# Designing a minibinder against a four helix bundle protein

The target is a four helix bundle protein from unclassified Candidatus Peregrinibacteria.

Target sequence: MQLRPYQKLIAWKEAHALTLVIYRITAKFPDSERFGLISQMRRSGASAPTNIAEGNAKRSHRDRWCYFERASASLEELHYECLLSLDLGYLSPQEFEDCNSRIQRTSYLLTKLLASLK

Starting binder sequence: SLKELKKELEELSKKIDSIFPDLAAEVEAKKAEIAAESEEELSDTQLFDKATAALSDDEDFVAKFFEFLALILEHHALAQKYNAEKAA

Here is the predicted structure of the unmutated complex.
Amino acid sequence: MQLRPYQKLIAWKEAHALTLVIYRITAKFPDSERFGLISQMRRSGASAPTNIAEGNAKRSHRDRWCYFERASASLEELHYECLLSLDLGYLSPQEFEDCNSRIQRTSYLLTKLLASLK
Amino acid sequence: SLKELKKELEELSKKIDSIFPDLAAEVEAKKAEIAAESEEELSDTQLFDKATAALSDDEDFVAKFFEFLALILEHHALAQKYNAEKAA
């Protein structure tokens, strides 16, 4: 049983951990957000590792770039959703700081991957 | 229909809710393993990061993780459709 190539990417590992954190912290949000912020944040979080894995499987630089850019865009959406959740009182400052730090690390690593495809 | 969409959302929620506790339990077990092997007292965040990094190399865990992601994405797509039909 061999590891898939995307499993070796630090960016994917960071996105994987972030997704688990987002799912756990959104579980305590009010039910009124079930199809709103909860759904949006979980989607944004899940999109990052999915797009990194798909992009890493592509052979052409253009296709790889497109998927990594989608992952990066999902992280920007997630950052805004985390900030909104903090402002609405759904996240503690500590929870927000953890999520923000994870988003920044994952986004930085994606920037390095995108730069390598020029 | 709204009734059909809501039923599908409930079924997806049940599937997601059945998988996440297994993922969470594996993470907690790995955290305990790492804590027992460490000479240092690690924070919960440090343990979580080390545990998820180790589990990201576990093929069975990763397969479950991607099943979980697929269900989350499917649930979101249906929730958007439900919201659109409800607003109409």
């Amino acid at each position: 049983m061999q590891l898939r190539p995307y499993q070796k990417l630090i960016a994917w590992k960071e996105a994987h951990a972030l997704t688990l954190v987002i799912y756990r912290i959104t579980a305590k949000f009010p039910d009124s957000e079930r199809f709103g912020l909860i759904s949006q944040m979980r989607r944004s979080g899940a999109s990052a590792p999915t797009n990194i894995a798909e992009g890493n499987a592509k052979r052409s630089h253009r296709d790889r770039w497109c998927y990594f850019e989608r992952a990066s865009a999902s992280l920007e959406e997630l950052h805004y959703e985390c900030l909104l959740s903090l402002d609405l009182g759904y996240l503690s400052p500590q929870e927000f700081e953890d999520c923000n730090s994870r988003i920044q690390r994952t986004s930085y690593l994606l920037t390095k991957l995108l730069a390598s495809l020029k | 229909s709204l009734k059909e969409l809501k039923k599908e959302l409930e079924e997806l929620s049940k599937k997601i809710d059945s998988i996440f506790p297994d993922l969470a339990a594996e993470v907690e077990a790995k955290k305990a393993e790492i804590a027992a092997e460490s000479e240092e007292e690690l924070s919960d965040t440090q343990l979580f990061d080390k545990a998820t990094a180790a589990l990201s190399d576990d093929e069975d865990f990763v397969a479950k993780f991607f099943e979980f992601l697929a269900l989350i994405l499917e649930h979101h797509a249906l929730a958007q459709k439900y919201n659109a039909e409800k607003a109409a």

All structures here are computed, so every effect on binding is a prediction rather than a measurement.

## Candidate 1: Phe68Ile

Introduced into the starting binder, our first parent sequence, Phe68Ile produces a predicted loss in binding. Phe68, on binder helix 3, rests against target Tyr23, whereas isoleucine finds no lasting partner. Binder Phe20 also loses target Arg24, and binder Leu69 loses target Thr19. The shorter, branched side chain probably cannot cover the tyrosine as a ring does, and Phe68 stays.

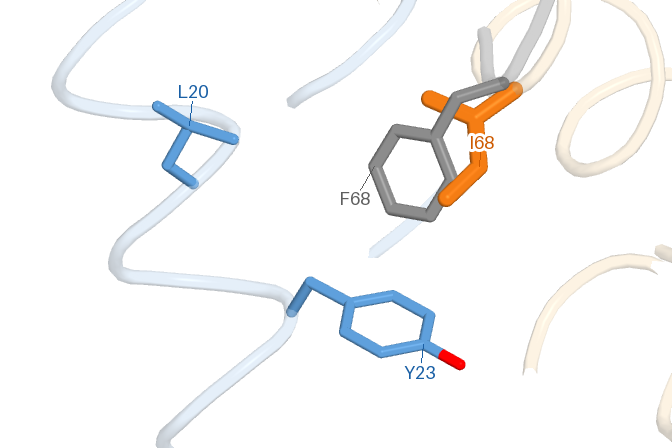
Phe68Ile near target Leu20 and Tyr23, with the old side chain in gray, the new one in orange and target residues in blue. Throughout, dashed lines are the polar contacts of just the one model drawn; the description keeps to bonds found in a majority of the models.

## Candidate 2: Phe68Gln

Against the target, the Phe68Gln variant is predicted to perform far worse than the parent sequence. Glutamine replaces the packing against target Tyr23 with a hydrogen bond, while binder Ser13 loses its hydrogen bond to target Arg34. Neither an aliphatic nor a polar replacement matches phenylalanine, which suggests that aromatic packing matters here. The edit is dropped.

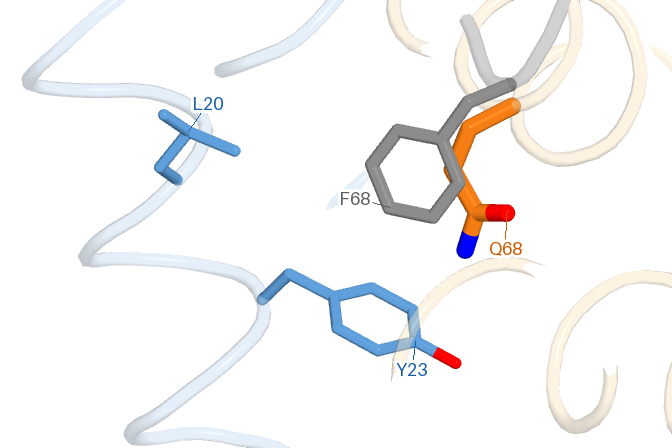
Phe68Gln beside target Leu20 and Tyr23.

## Candidate 3: Lys6Tyr

The Lys6Tyr variant is expected to bind the target more tightly than the parent sequence. Lys6, on binder helix 1, has no stable contact with the target. Tyrosine hydrogen-bonds to target Arg34 and lies against Phe35, a target loop residue. A ring tipped with a hydroxyl plausibly suits this pairing of a charged and an aromatic neighbor.

The gain comes even though binder Ser56, Glu59 and Phe66 lose their respective contacts with target Gln7, Met1 and Tyr6. Lys6Tyr joins the parent sequence.

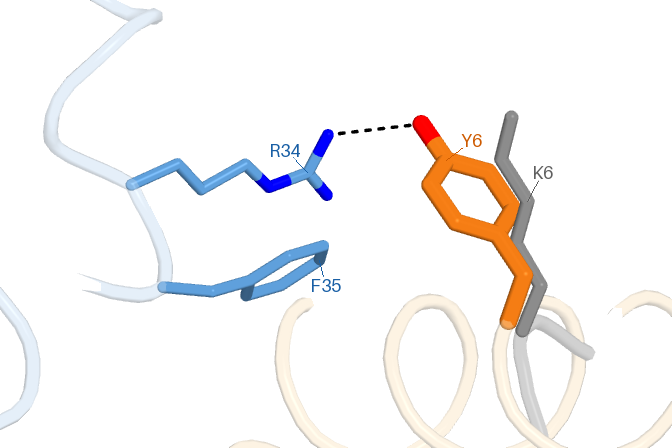
Lys6Tyr with target Arg34 and Phe35.

## Candidate 4: Leu69Ala

What is modeled in this case is Leu69Ala, and it appears to enhance binding. Leu69, on binder helix 3, sits against target Thr19, Ala46 and Pro49, while alanine only grazes target Ala46 and Thr50. One turn along the helix, binder Leu73 picks up target Ser47.

The thinner packing at position 69 does not itself explain a gain. One possibility is that a small residue with a strong helical preference lets the helix settle more comfortably onto the target. Leu69Ala is carried forward.

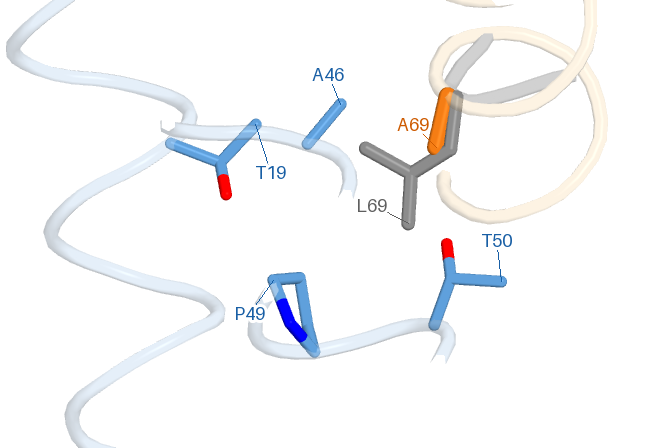
Leu69Ala among target Thr19, Ala46, Pro49 and Thr50.

## Candidate 5: Phe61Tyr

Introduced into the parent sequence, Phe61Tyr produces a computed gain in binding. Phe61, on binder helix 3, leans on target His16. Tyrosine preserves that packing and adds a hydrogen bond to the same histidine, which is the likely source of the benefit. Elsewhere, binder Phe48 gains contact with target Leu20, and binder Asp57 loses its salt bridge to target Lys13. The parent sequence now carries Lys6Tyr/Phe61Tyr/Leu69Ala.

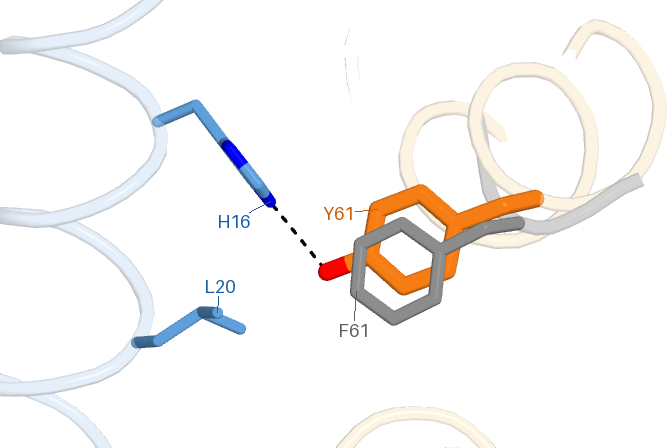
Phe61Tyr next to target His16 and Leu20.

## Candidate 6: Ile16Phe

The Ile16Phe variant is predicted to perform on par with the parent sequence. At this position on binder helix 1, both side chains pack against target Tyr23. The larger ring reaches no new partner, which may be why the added bulk brings no advantage. Ile16 is retained.

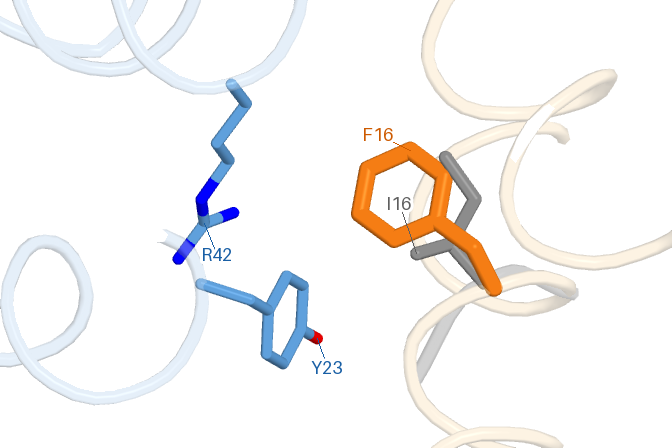
Ile16Phe with target Tyr23 and Arg42.

## Candidate 7: Leu73Phe

By prediction, the Leu73Phe variant should bind the target as well as the parent sequence does. Leu73, on binder helix 3, already covers target Arg43, Ala46 and Thr50. Phenylalanine keeps these and extends to target Ser47, but leucine seems to supply enough nonpolar surface already. The edit is not adopted.

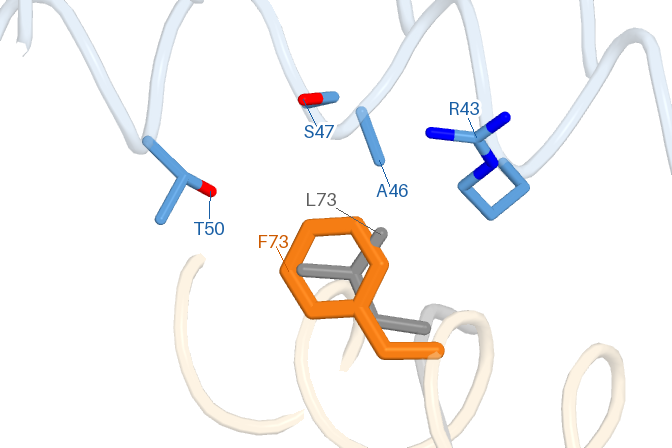
Leu73Phe alongside target Arg43, Ala46, Ser47 and Thr50.

## Candidate 8: Phe66Trp

The edit modeled here is Phe66Trp, and it appears to leave binding unaffected. Phe66, on binder helix 3, touches target Trp12 and Ala53. Tryptophan also reaches target Tyr6, Pro49 and Thr50 and hydrogen-bonds to that tyrosine, while binder Asp49 gains a salt bridge with target Arg105. These richer contacts do not explain the neutral result, a reminder that more contact need not mean a better design. Phe66 stays.

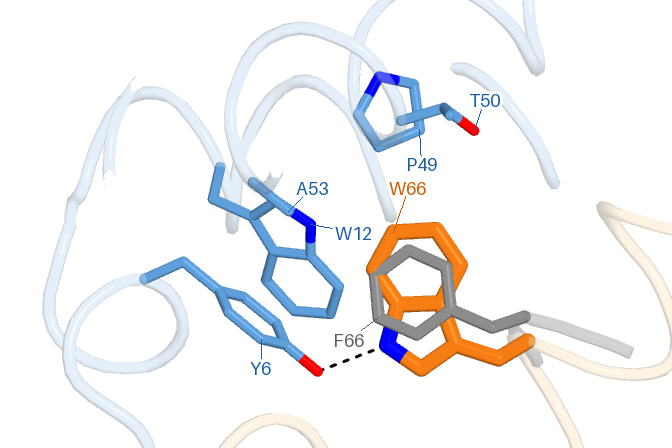
Phe66Trp among target Tyr6, Trp12, Pro49, Thr50 and Ala53.

## Candidate 9: Ile16Val

Placed in the parent sequence, Ile16Val produces no net change in predicted binding. Valine, one carbon smaller, still meets target Tyr23, although binder Thr52 loses contact with target Ala17. Since valine, isoleucine and phenylalanine fare alike, position 16 seems to accept hydrophobic side chains of quite different sizes. The parent sequence is unchanged.

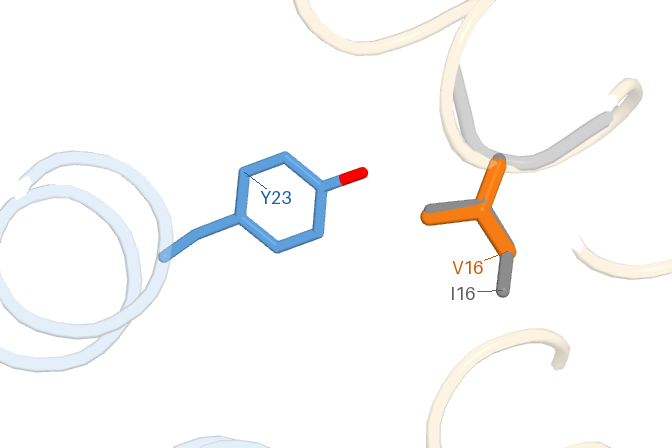
Ile16Val beside target Tyr23.

## Candidate 10: Val27Ala

Against the target, the Val27Ala variant performs about as well as the parent sequence in the predictions. Val27, on binder helix 1, only brushes target Leu20, and alanine makes no persistent contact. Binder Thr52 again loses target Ala17. Position 27 is probably too peripheral for this trimming to matter, and the edit is set aside.

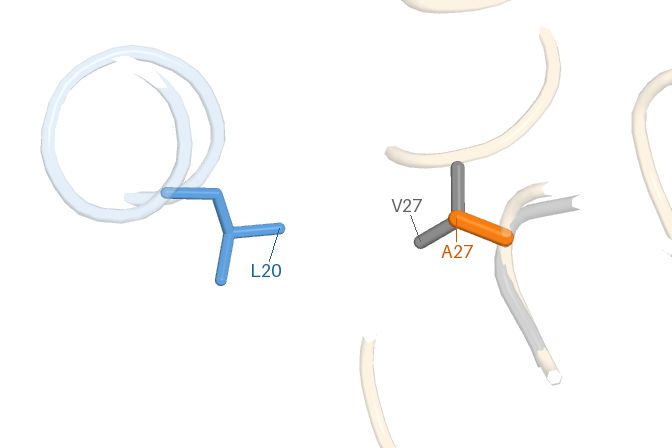
Val27Ala with target Leu20.

## Candidate 11: Asp17Glu

The Asp17Glu variant is expected to bind as well as the parent sequence. Asp17, on binder helix 1, hydrogen-bonds to target Tyr23, while the longer glutamate keeps the charge but hardly meets that residue. Binder Phe20 also loses target Leu20, and binder Thr52 loses target Ala17. The hydrogen bond seems to contribute little, perhaps because water can replace it. Asp17 remains.

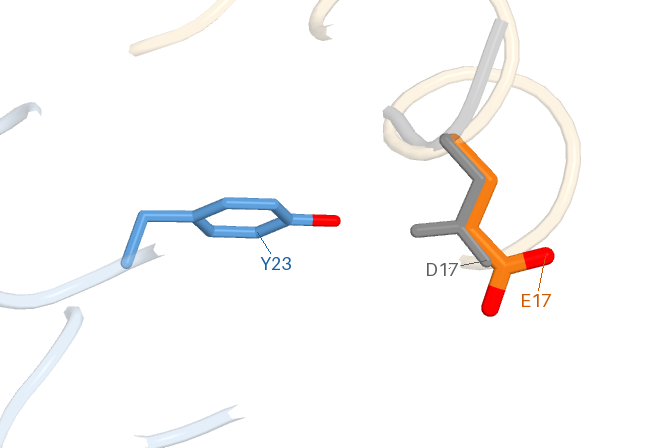
Asp17Glu near target Tyr23.

## Candidate 12: Ile72Val

When Ile72Val is modeled, binding appears unaffected. From binder helix 3, valine reaches the same target residues as isoleucine: Tyr23, Arg42 and Ala46. Binder Phe20 and Thr52 lose target Leu20 and Ala17, respectively. Both side chains branch at the beta carbon, and that shared shape may preserve the packing that counts. The parent sequence keeps Ile72.

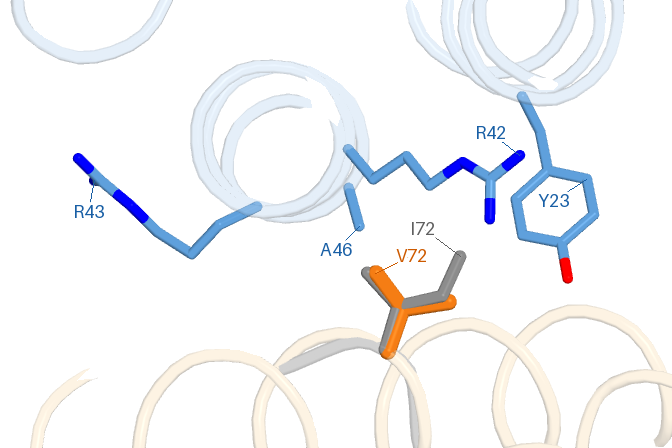
Ile72Val among target Tyr23, Arg42, Arg43 and Ala46.

## Candidate 13: Phe20Ile

Introduced into the parent sequence, Phe20Ile produces no net change in computed binding. Phe20, on binder helix 1, spans target Leu20 and Tyr23, and isoleucine holds only Tyr23. Binder Asp17 loses its hydrogen bond to that tyrosine, and binder Thr52 loses target Ala17. The ring seems more dispensable here than at binder position 68, though both meet the same tyrosine. The edit is not carried forward.

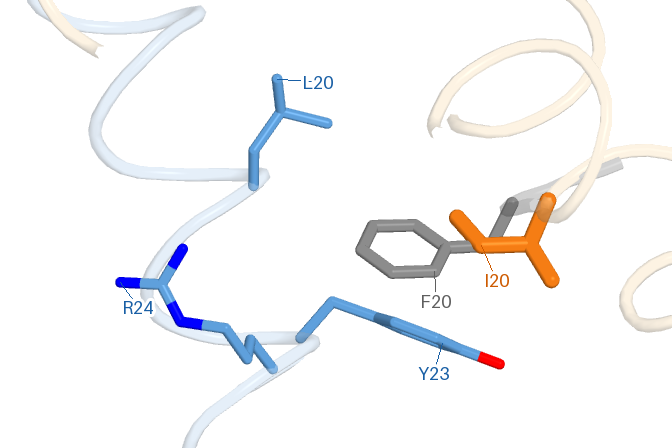
Phe20Ile with target Leu20, Tyr23 and Arg24.

## Candidate 14: Leu9Phe

The Leu9Phe variant is predicted to match the parent sequence against the target. Leu9, on binder helix 1, rests on target Phe35. Phenylalanine keeps that contact and adds target Arg34, but binder His75 loses its own contact with Phe35. The gain and loss around this loop may cancel, and Leu9 stays.

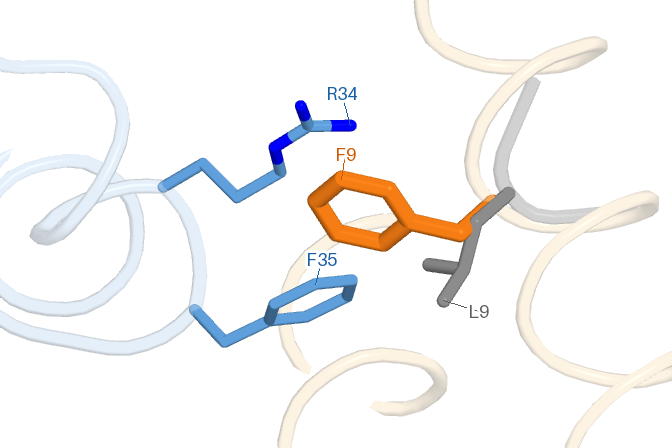
Leu9Phe next to target Arg34 and Phe35.

## Candidate 15: Phe20Val

As modeled, the Phe20Val variant should bind about as tightly as the parent sequence. Like isoleucine, valine keeps target Tyr23 and gives up target Leu20. Binder Asp17 again loses its hydrogen bond to target Tyr23, and binder Thr52 its contact with target Ala17. Size appears to matter little at position 20, and the parent sequence stands.

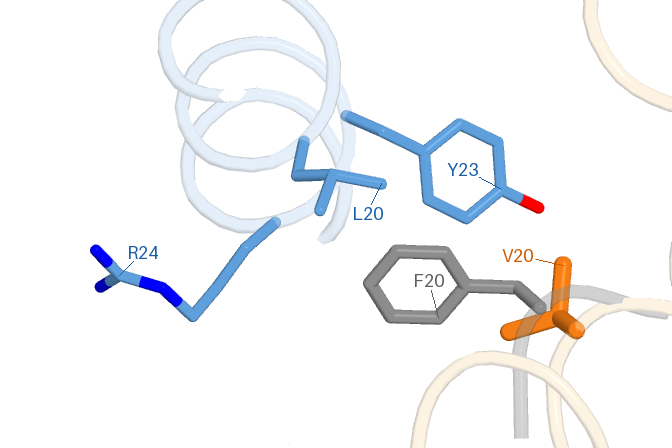
Phe20Val near target Leu20, Tyr23 and Arg24.

## Candidate 16: Phe66Ser

What is modeled in this case is Phe66Ser, and it appears to leave binding unchanged. The small, polar serine gives up the packing against target Trp12 and Ala53 and forms nothing durable in its place. With both tryptophan and serine neutral, binder position 66 probably contributes little despite lying at the interface. Phe66 is retained.

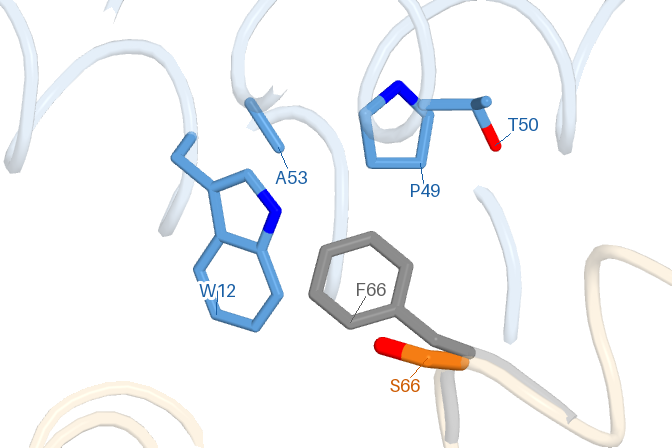
Phe66Ser with target Trp12, Pro49, Thr50 and Ala53.

## Candidate 17: Phe65Pro

Introduced into the parent sequence, Phe65Pro produces a large predicted loss in binding. Phe65, on binder helix 3, nestles among target Trp12, His16, Thr19, Leu20 and Pro49, of which proline retains only Trp12 and His16. Binder Thr52 loses target His16, although binder Asp57 regains its salt bridge to target Lys13.

Proline also lacks the backbone amide hydrogen that a helix uses for hydrogen bonding. Lost packing and helix distortion may both contribute, and this candidate cannot separate them. The edit is rejected.

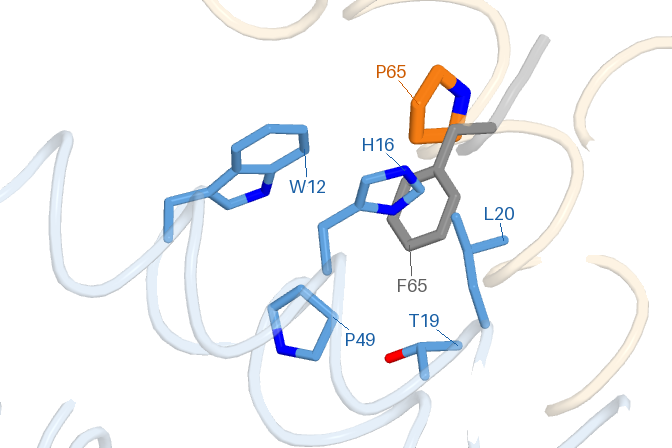
Phe65Pro among target Trp12, His16, Thr19, Leu20 and Pro49.

## Candidate 18: Phe20Glu

Against the target, the Phe20Glu variant is predicted to perform on par with the parent sequence. Glutamate still lies against target Tyr23, presumably through its methylene groups, but loses target Leu20, while binder Thr52 loses target Ala17. Position 20 thus seems to tolerate a negative charge as well as smaller hydrophobic side chains. The edit is not adopted.

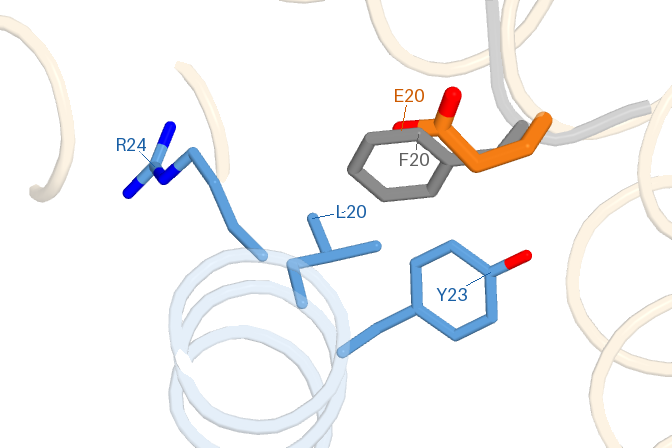
Phe20Glu beside target Leu20, Tyr23 and Arg24.

## The final design: Lys6Tyr/Phe61Tyr/Leu69Ala

The best design overall is candidate 5. It is predicted to bind far better than the starting binder, and its interface is modeled with confidence.

Final binder sequence: SLKELYKELEELSKKIDSIFPDLAAEVEAKKAEIAAESEEELSDTQLFDKATAALSDDEDYVAKFFEFAALILEHHALAQKYNAEKAA

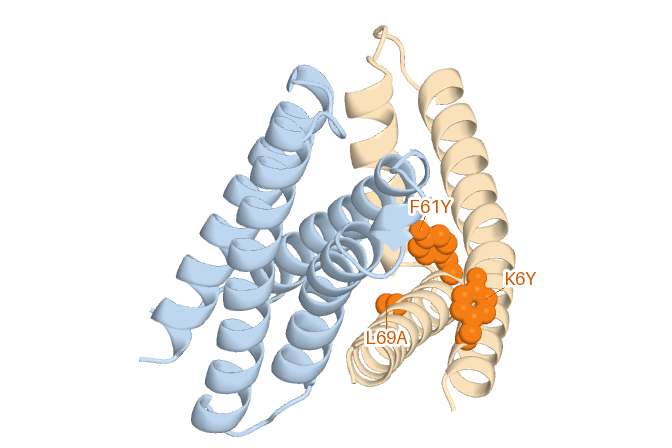
The whole final complex, with the target in pale blue, the binder in pale orange and the Lys6Tyr/Phe61Tyr/Leu69Ala side chains as orange spheres.

## What this target wants from a binder

The predictions favor an interface built around aromatic residues on binder helix 3. Phe65 fills the patch between target Trp12, His16, Thr19, Leu20 and Pro49, and Phe68 covers target Tyr23. Nearby, at binder position 69, alanine is preferred to the bulkier leucine. Tyrosine is favored where it can both pack and hydrogen-bond: at binder position 61 against target His16, and at binder position 6 against target Arg34 and Phe35. On binder helix 2, Phe48 supplies packing and Asp49 a salt bridge to target Arg102, though no edit tests their importance.

Binder positions 9, 16, 17, 20, 27, 66, 72 and 73 tolerate the replacements tried, with no predicted benefit from those that add bulk. The predictions argue against trading the ring at position 68 for an aliphatic or polar side chain, and against replacing Phe65 with proline.